# Minibinder replacements against a SnoaL-like protein

A methionine on a strand marks the binding site of this SnoaL-like domain-containing protein from Actinomycetes. Around it lie a leucine-bearing helix, an acidic loop and a proline-rich tail.

Target sequence: MADVIEDLMRANLLDVFNERDENSRRTAIGRTYAPDVRWTDAEGVTTGRDALESKCVALQQQLGDLQFVAAGPVHQLPNFGHLAWQLTGPDGAPVMSGFDVAMVNDGVISELYTVLTPPDA

Starting minibinder: LETWFEYFFERLRKALPGISEEDIGREMRRAALEFMEENAGSDDSEDVLDFKFSFHMIKAFNKLAAQ

Structure prediction before any mutation:
């Protein structure tokens, strides 16, 4: 199956941000992102694999035992991916929701965007 | 922030069925006060403040789960 964008979006969520084993996470980062990947969230832009890993580790410490799960299918366009996610507690109850958007170039994520899904006003 | 408070209250209540609503509410209020103290006078946009508030609520969840 040549579904590169689906594989990348799932690797980003599950093999990187949800992966607590340092060696496994580092290996996945090298296969998932461009060396100069730009990761944007509400706080700003993080550039590069090393900076992304450092922020990912800090995030994992804040999350405790909460885990990311995919909350729907990957949606894609040429060079573009979207995947909704939930942070879940031990019984799978969602605590927070959001989505990732990625630009994909040369078989890796070159730009990543993380958005929290706000309460419906 | 009231909408986000209600949002997290319902989610934490469901995710922590062994913790009373009173304890959840009390810890969430403590966390919200900490957020307000840290962000008093901030120039951050609403999106940034919501993002930061969310992590205070995650911290509240973890504290309650560790009881």
């Amino acid at each position: 199956m040549a579904d590169v964008i689906e594989d990348l979006m799932r690797a980003n969520l599950l093999d990187v941000f949800n992966e607590r084993d340092e060696n496994s996470r580092r290996t996945a980062i090298g296969r998932t992102y461009a060396p100069d990947v730009r990761w944007t969230d509400a706080e700003g832009v993080t550039t590069g694999r090393d900076a992304l890993e450092s922020k990912c580790v800090a995030l994992q410490q804040q999350l405790g035992d909460l885990q990311f799960v995919a909350a729907g299918p990957v949606h894609q366009l040429p060079n573009f991916g979207h995947l909704a996610w939930q942070l879940t507690g031990p019984d799978g109850a969602p605590v927070m929701s959001g989505f990732d958007v990625a630009m994909v170039n040369d078989g890796v994520i070159s730009e990543l965007y993380t958005v929290l899904t706000p309460p419906d006003a | 922030l009231e909408t986000w408070f209600e949002y997290f209250f319902e989610r934490l209540r469901k995710a922590l069925p062994g913790i009373s609503e009173e304890d959840i509410g009390r810890e969430m209020r403590r966390a919200a006060l900490e957020f307000m103290e840290e962000n008093a006078g901030s120039d951050d946009s609403e999106d940034v403040l919501d993002f930061k508030f969310s992590f205070h609520m995650i911290k509240a969840f973890n504290k309650l789960a560790a009881q």

The 67-residue binder meets the target through its helices 1 and 3. All structures here are computed, so every effect on binding is a prediction and not a measurement. Each step is compared with the incumbent, the best design up to that point.

## Step 1: F8H and I58R

The predicted effect of F8H with I58R is negative. In the incumbent, binder F8 rests on target M96, and binder I58 sits among target L63, L66, L87 and M96. The variant cannot be placed reliably. A charge among those leucines is probably costly, though the histidine may contribute too.

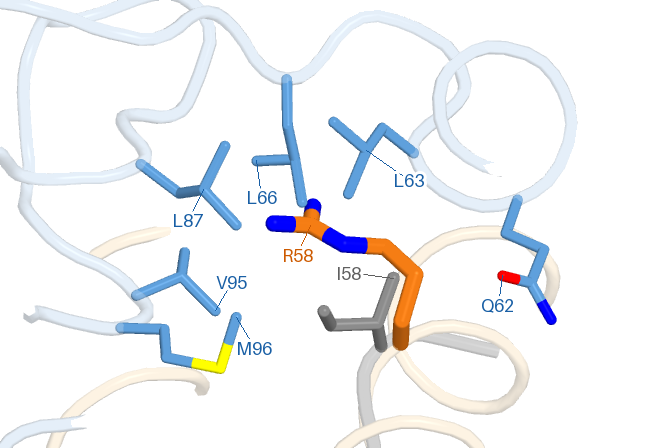
I58R laid onto the earlier pose, with the old side chain in gray, the new one in orange, and target residues including L63, L66 and M96 in blue. Throughout, dashed lines are the polar contacts of just the one model drawn; some don't hold up in repeat predictions, and the text doesn't count them.

## Step 2: R11E and F51S

Together, R11E and F51S have a negative predicted effect. Binder R11 lies against target P94 and V95 and hydrogen-bonds to S97, while binder F51 covers target D41, A42, E43 and L116. Reversing a charge and removing a ring could each disturb these contacts, and no dependable binding mode emerges.

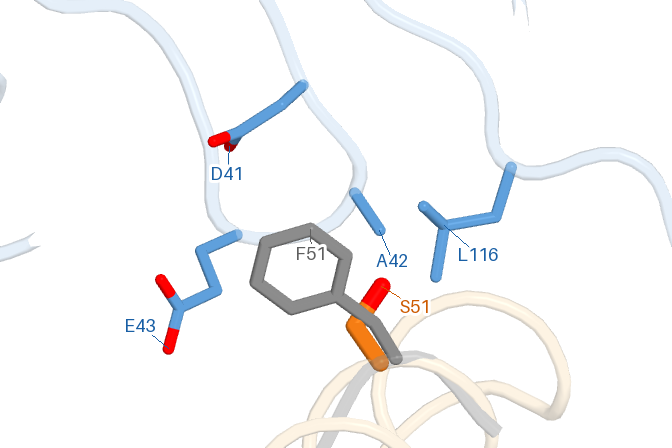
F51S superimposed on the earlier pose, beside target D41, A42, E43 and L116.

## Step 3: F61M

For F61M alone, the predicted effect is negative. The ring of F61, on binder helix 3, leans on target L66 and V95. With methionine, the binder's placement becomes uncertain. Both side chains are nonpolar, which suggests that a flat, rigid shape matters here.

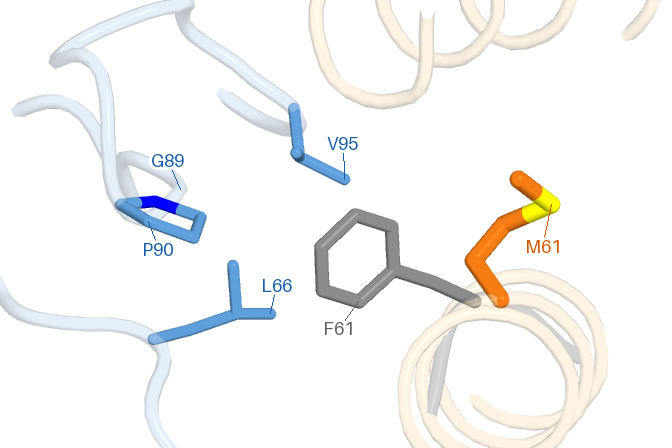
F61M overlaid on the earlier pose, near target L66, G89, P90 and V95.

## Step 4: F51H and F61Y

Combining F51H with F61Y has a positive predicted effect, and this variant becomes the incumbent. Binder H51 keeps contact with target A42, E43 and L116 but leaves D41. Binder Y61 meets target L66 and V95 just as phenylalanine does. A more polar ring may suit the acidic loop, but neither replacement is tested alone.

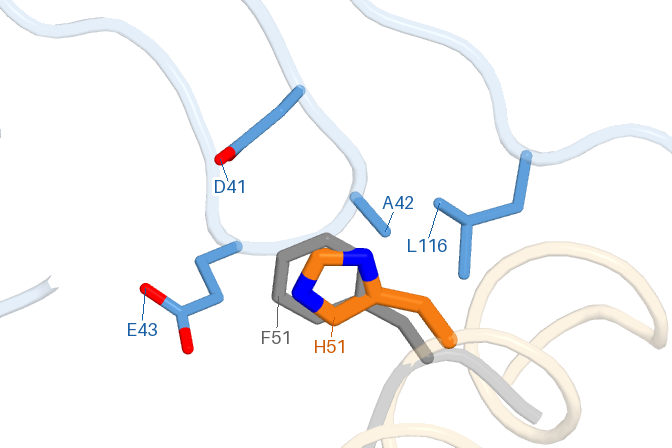
F51H beside target D41, A42, E43 and L116.

## Step 5: D50F

The predicted effect of D50F is strongly positive, and the replacement is carried forward. D50, on binder helix 3, has no lasting contact with the target. Phenylalanine lies along target L116, T117, P118 and P119, while binder W4 gives up target P118. The gain probably comes from covering the tail, since proline rings are good partners for an aromatic face.

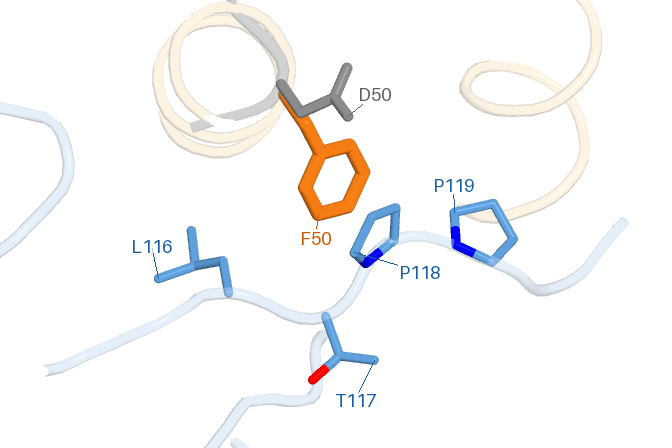
D50F beside target L116, T117, P118 and P119.

## Step 6: R11M

R11M gives a negative predicted effect. On binder helix 1, methionine keeps arginine's contacts with target P94 and V95 and adds M96, and binder L12 now reaches target V95. The extra packing does not explain the outcome. Arginine's polar tip may be useful, although its earlier hydrogen bond to target S97 is not seen in this incumbent.

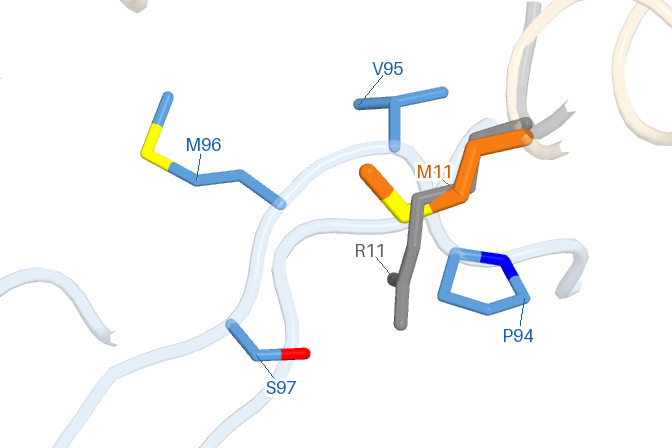
R11M next to target P94, V95, M96 and S97.

## Step 7: Y7F and M57L

With Y7F and M57L, the predicted effect is strongly negative. Binder F7 still touches target P119 but lacks the hydroxyl that bonds to the backbone of target S97. Binder position 57 makes no stable contact in either form. Target M96 also loses binder I58 and gains binder F50. The missing hydrogen bond is a plausible cause, but an indirect cost of M57L remains possible.

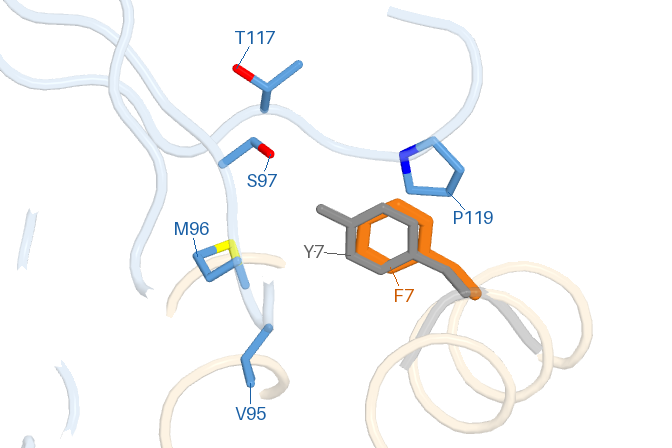
Y7F with target M96, S97, T117 and P119.

## Step 8: H51E and H56Y

H51E paired with H56Y is negative in its predicted effect. In the incumbent, binder H51 hydrogen-bonds to target E43. Glutamate keeps contact with target A42 and L116 and bonds to the A42 backbone, but it brings a negative charge close to D41 and E43. Repulsion is the likely explanation, as binder position 56 does not engage the target before or after.

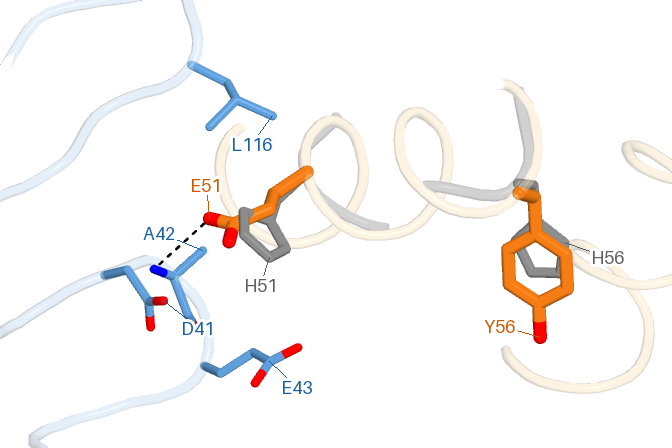
H51E and H56Y, shown with target D41, A42, E43 and L116.

## Step 9: V48A

The predicted effect of V48A is neutral, so the incumbent stays. V48, on binder helix 3, rests against target A42, which the shorter alanine only grazes. Elsewhere, binder Y7 picks up target M96. Either the valine contact is worth little or the new one offsets its loss.

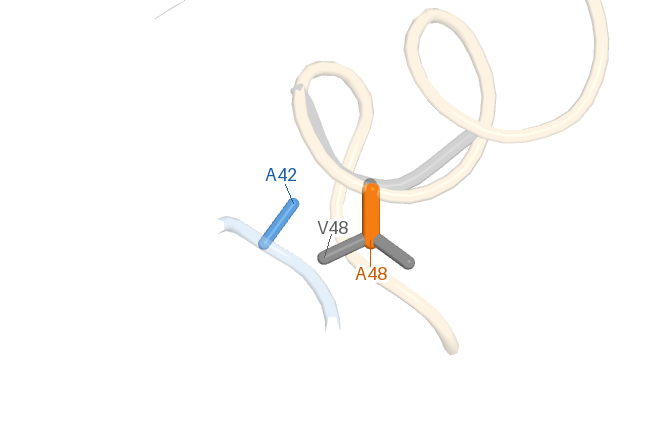
V48A opposite target A42.

## Step 10: T3R and N62R

T3R and N62R together leave predicted binding essentially unchanged, and neither is kept. Binder position 3 trades contact with target P119 for a hydrogen bond to the D120 backbone. Binder R62 retains asparagine's bond to the backbone of target Q62, adds one to that of Q61 and touches G64. Such peripheral bonds may do little more than replace bonds to water.

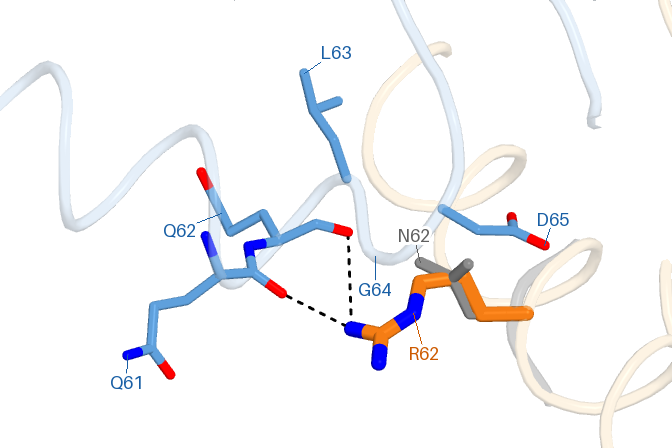
N62R alongside target Q61, Q62, L63, G64 and D65.

## Step 11: D47A and H51Y

A positive predicted effect follows from D47A with H51Y, and both enter the incumbent. Binder Y51, like histidine, contacts target A42, E43 and L116 and hydrogen-bonds to E43. Binder D47 brushes target A42 and P118, and alanine brushes only A42. Such similar contacts leave the gain unexplained. The larger ring may fit better, or removing a carboxylate near the acidic loop may help.

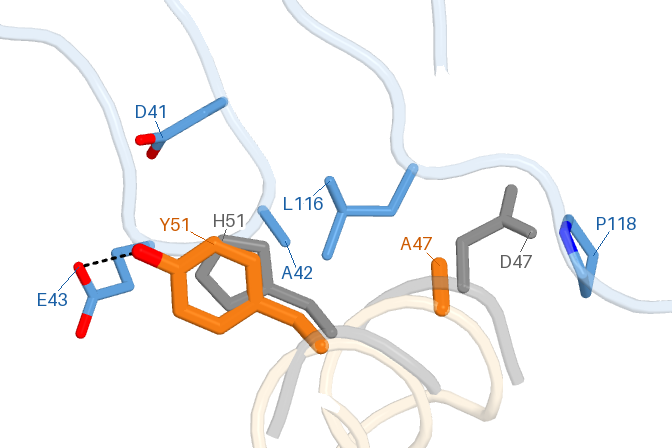
H51Y and D47A near target D41, A42, E43, L116 and P118.

## Step 12: F8V and F50W

For F8V with F50W, the predicted effect is positive, and both are carried forward. Binder W50 keeps the contacts from target L116 to P119, reaches M96 and hydrogen-bonds to the L116 backbone. Binder V8 largely withdraws from target M96, and binder S54 takes over target L116 from binder Y51. Tryptophan's broader ring and NH donor plausibly help, and valine may make room for it, but their shares cannot be separated.

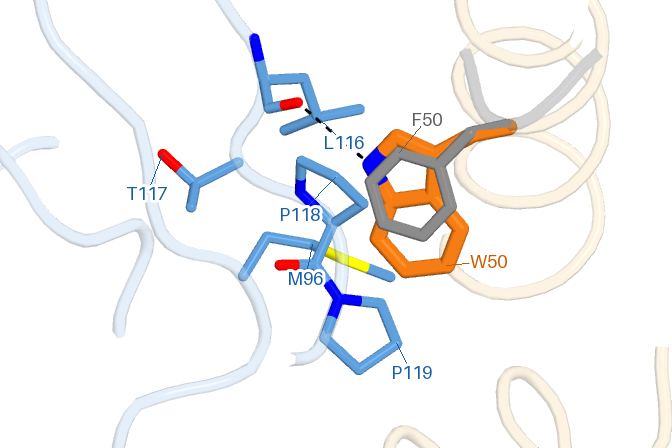
F50W with target M96, L116, T117, P118 and P119.

## Step 13: R11H and F55M

R11H and F55M produce a strongly negative predicted effect. Binder H11 holds on to target V95 but loses P94 and the hydrogen bond to S97. On binder helix 3, M55 keeps target Q62 but loses L59, and binder S54 parts from target L116. Thinner contact on both helices probably accounts for the drop.

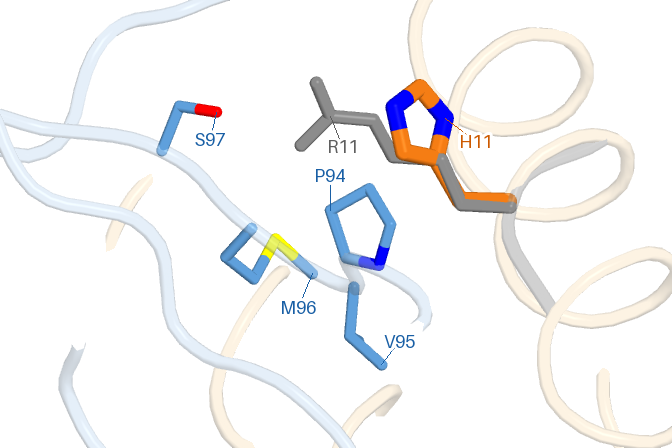
R11H facing target P94, V95, M96 and S97.

## Step 14: Y7D and I58Y

When Y7D is combined with I58Y, the predicted effect is strongly negative. In the incumbent, binder Y7 lies on target P119, and binder I58 fits against target L63, L66 and M96. The variant has no trustworthy modelled position. Aspartate removes a ring from the proline, and tyrosine may be too bulky for isoleucine's place, so either could be responsible.

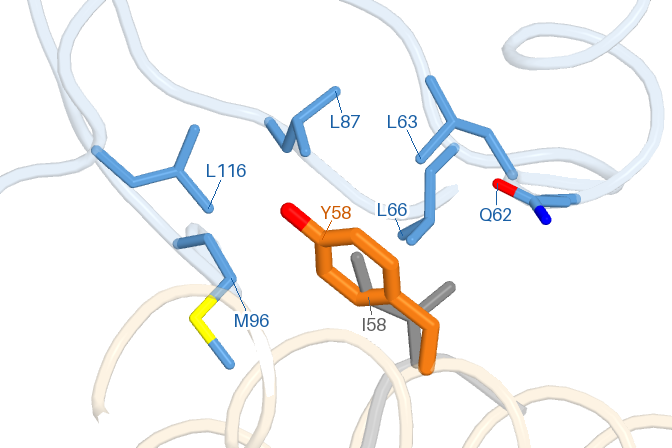
I58Y laid onto the earlier pose, among target L63, L66, L87 and M96.

## Step 15: Y7M and N62H

The pair Y7M and N62H has a strongly negative predicted effect. Binder M7 still meets target P119. Binder H62 keeps the bond to the target Q62 backbone, adds one to that of L63 and touches L66, while binder W50 gains a bond to the target T117 backbone. However, binder R11, S54 and I58 lose their links to target S97, L116 and L63, respectively. The interface appears to shift in a way that the added bonds cannot repay.

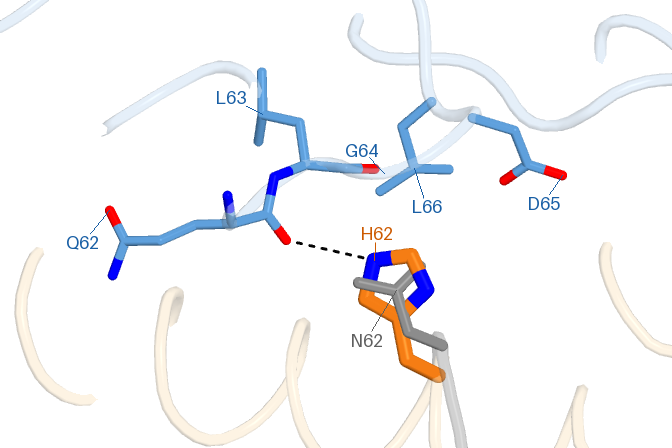
N62H beside target Q62, L63, G64, D65 and L66.

## Step 16: K14Y and Y51K

K14Y with Y51K is neutral in predicted effect, and the incumbent stands. Binder K51 exchanges tyrosine's contact with target A42 and hydrogen bond to E43 for salt bridges to D41 and E43. It also touches target L116, which binder S54 releases. Repulsion from nearby target K55 may cancel some of the attraction. Binder position 14 skims target D91 and A93 as lysine, and only A93 as tyrosine.

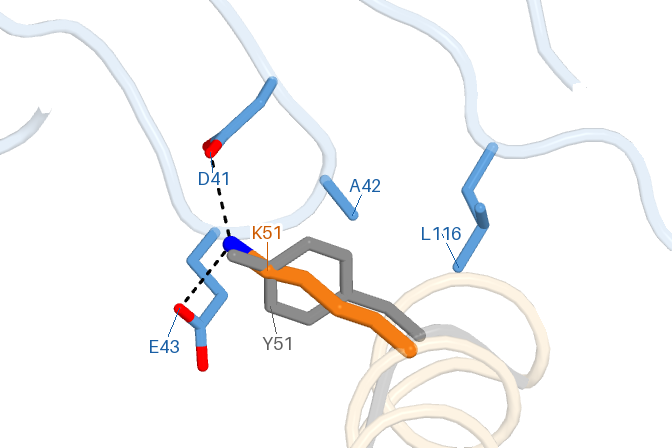
Y51K near target D41, A42, E43 and L116.

## Step 17: V8S

On its own, V8S has a negative predicted effect. Valine and serine both make only glancing contact with target M96, so direct contacts explain little, although binder S54 loses target L116. A polar residue here may weaken the binder's own packing behind the interface.

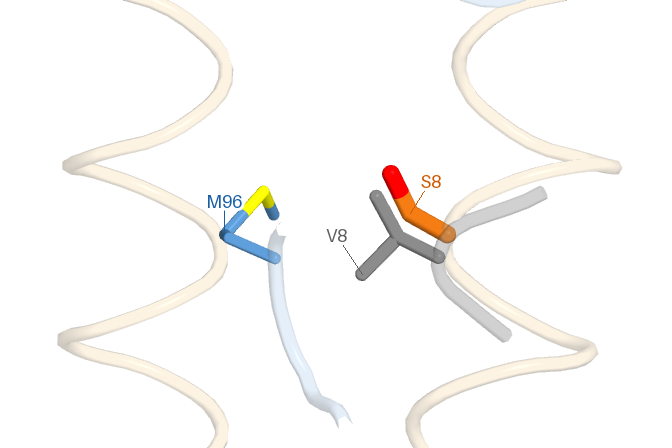
V8S next to target M96.

## The design with F8V, D47A, D50W, F51Y and F61Y

The incumbent from step 12 is the best design overall. Its predicted binding is far better than that of the start, and its interface is modelled with confidence.

Final sequence: LETWFEYVFERLRKALPGISEEDIGREMRRAALEFMEENAGSDDSEAVLWYKFSFHMIKAYNKLAAQ

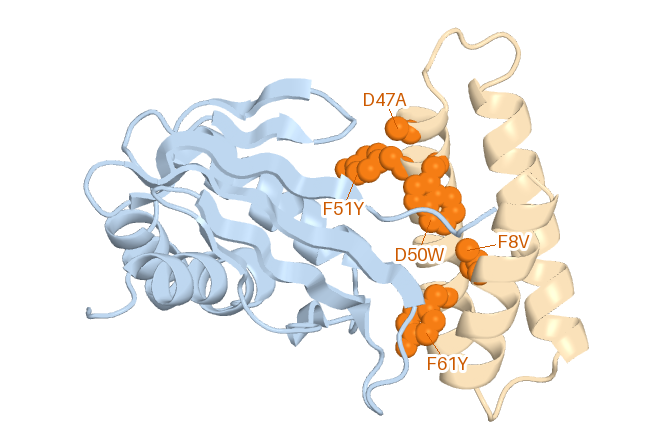
The whole final complex, with the target in pale blue, the binder in pale orange and side chains that differ from the start as orange spheres.

## What this target wants from a binder

The predictions most clearly favor a large aromatic residue at binder position 50, covering target L116 to P119. Tryptophan, accompanied by valine at binder position 8, extends this cover to target M96. At binder position 51, they favor a hydrogen-bond donor for target E43, such as tyrosine, with lysine apparently tolerated.

Further along helix 3, the favored binder keeps F55 against target L59 and Q62, I58 against target L63, L66 and M96, and a ring at position 61 against target L66 and V95. On helix 1, it keeps Y7 over target P119 and R11 along target P94, V95 and S97. The evidence for binder Y7, F55 and I58, and for position 51, comes only from paired replacements.

The predictions disfavor an acid facing target D41 and E43, a charged or bulky residue at binder position 58, a polar one at position 8, and methionine in place of binder R11 or the ring at position 61. Extra hydrogen bonds at the rim bring no predicted gain in the combinations tried.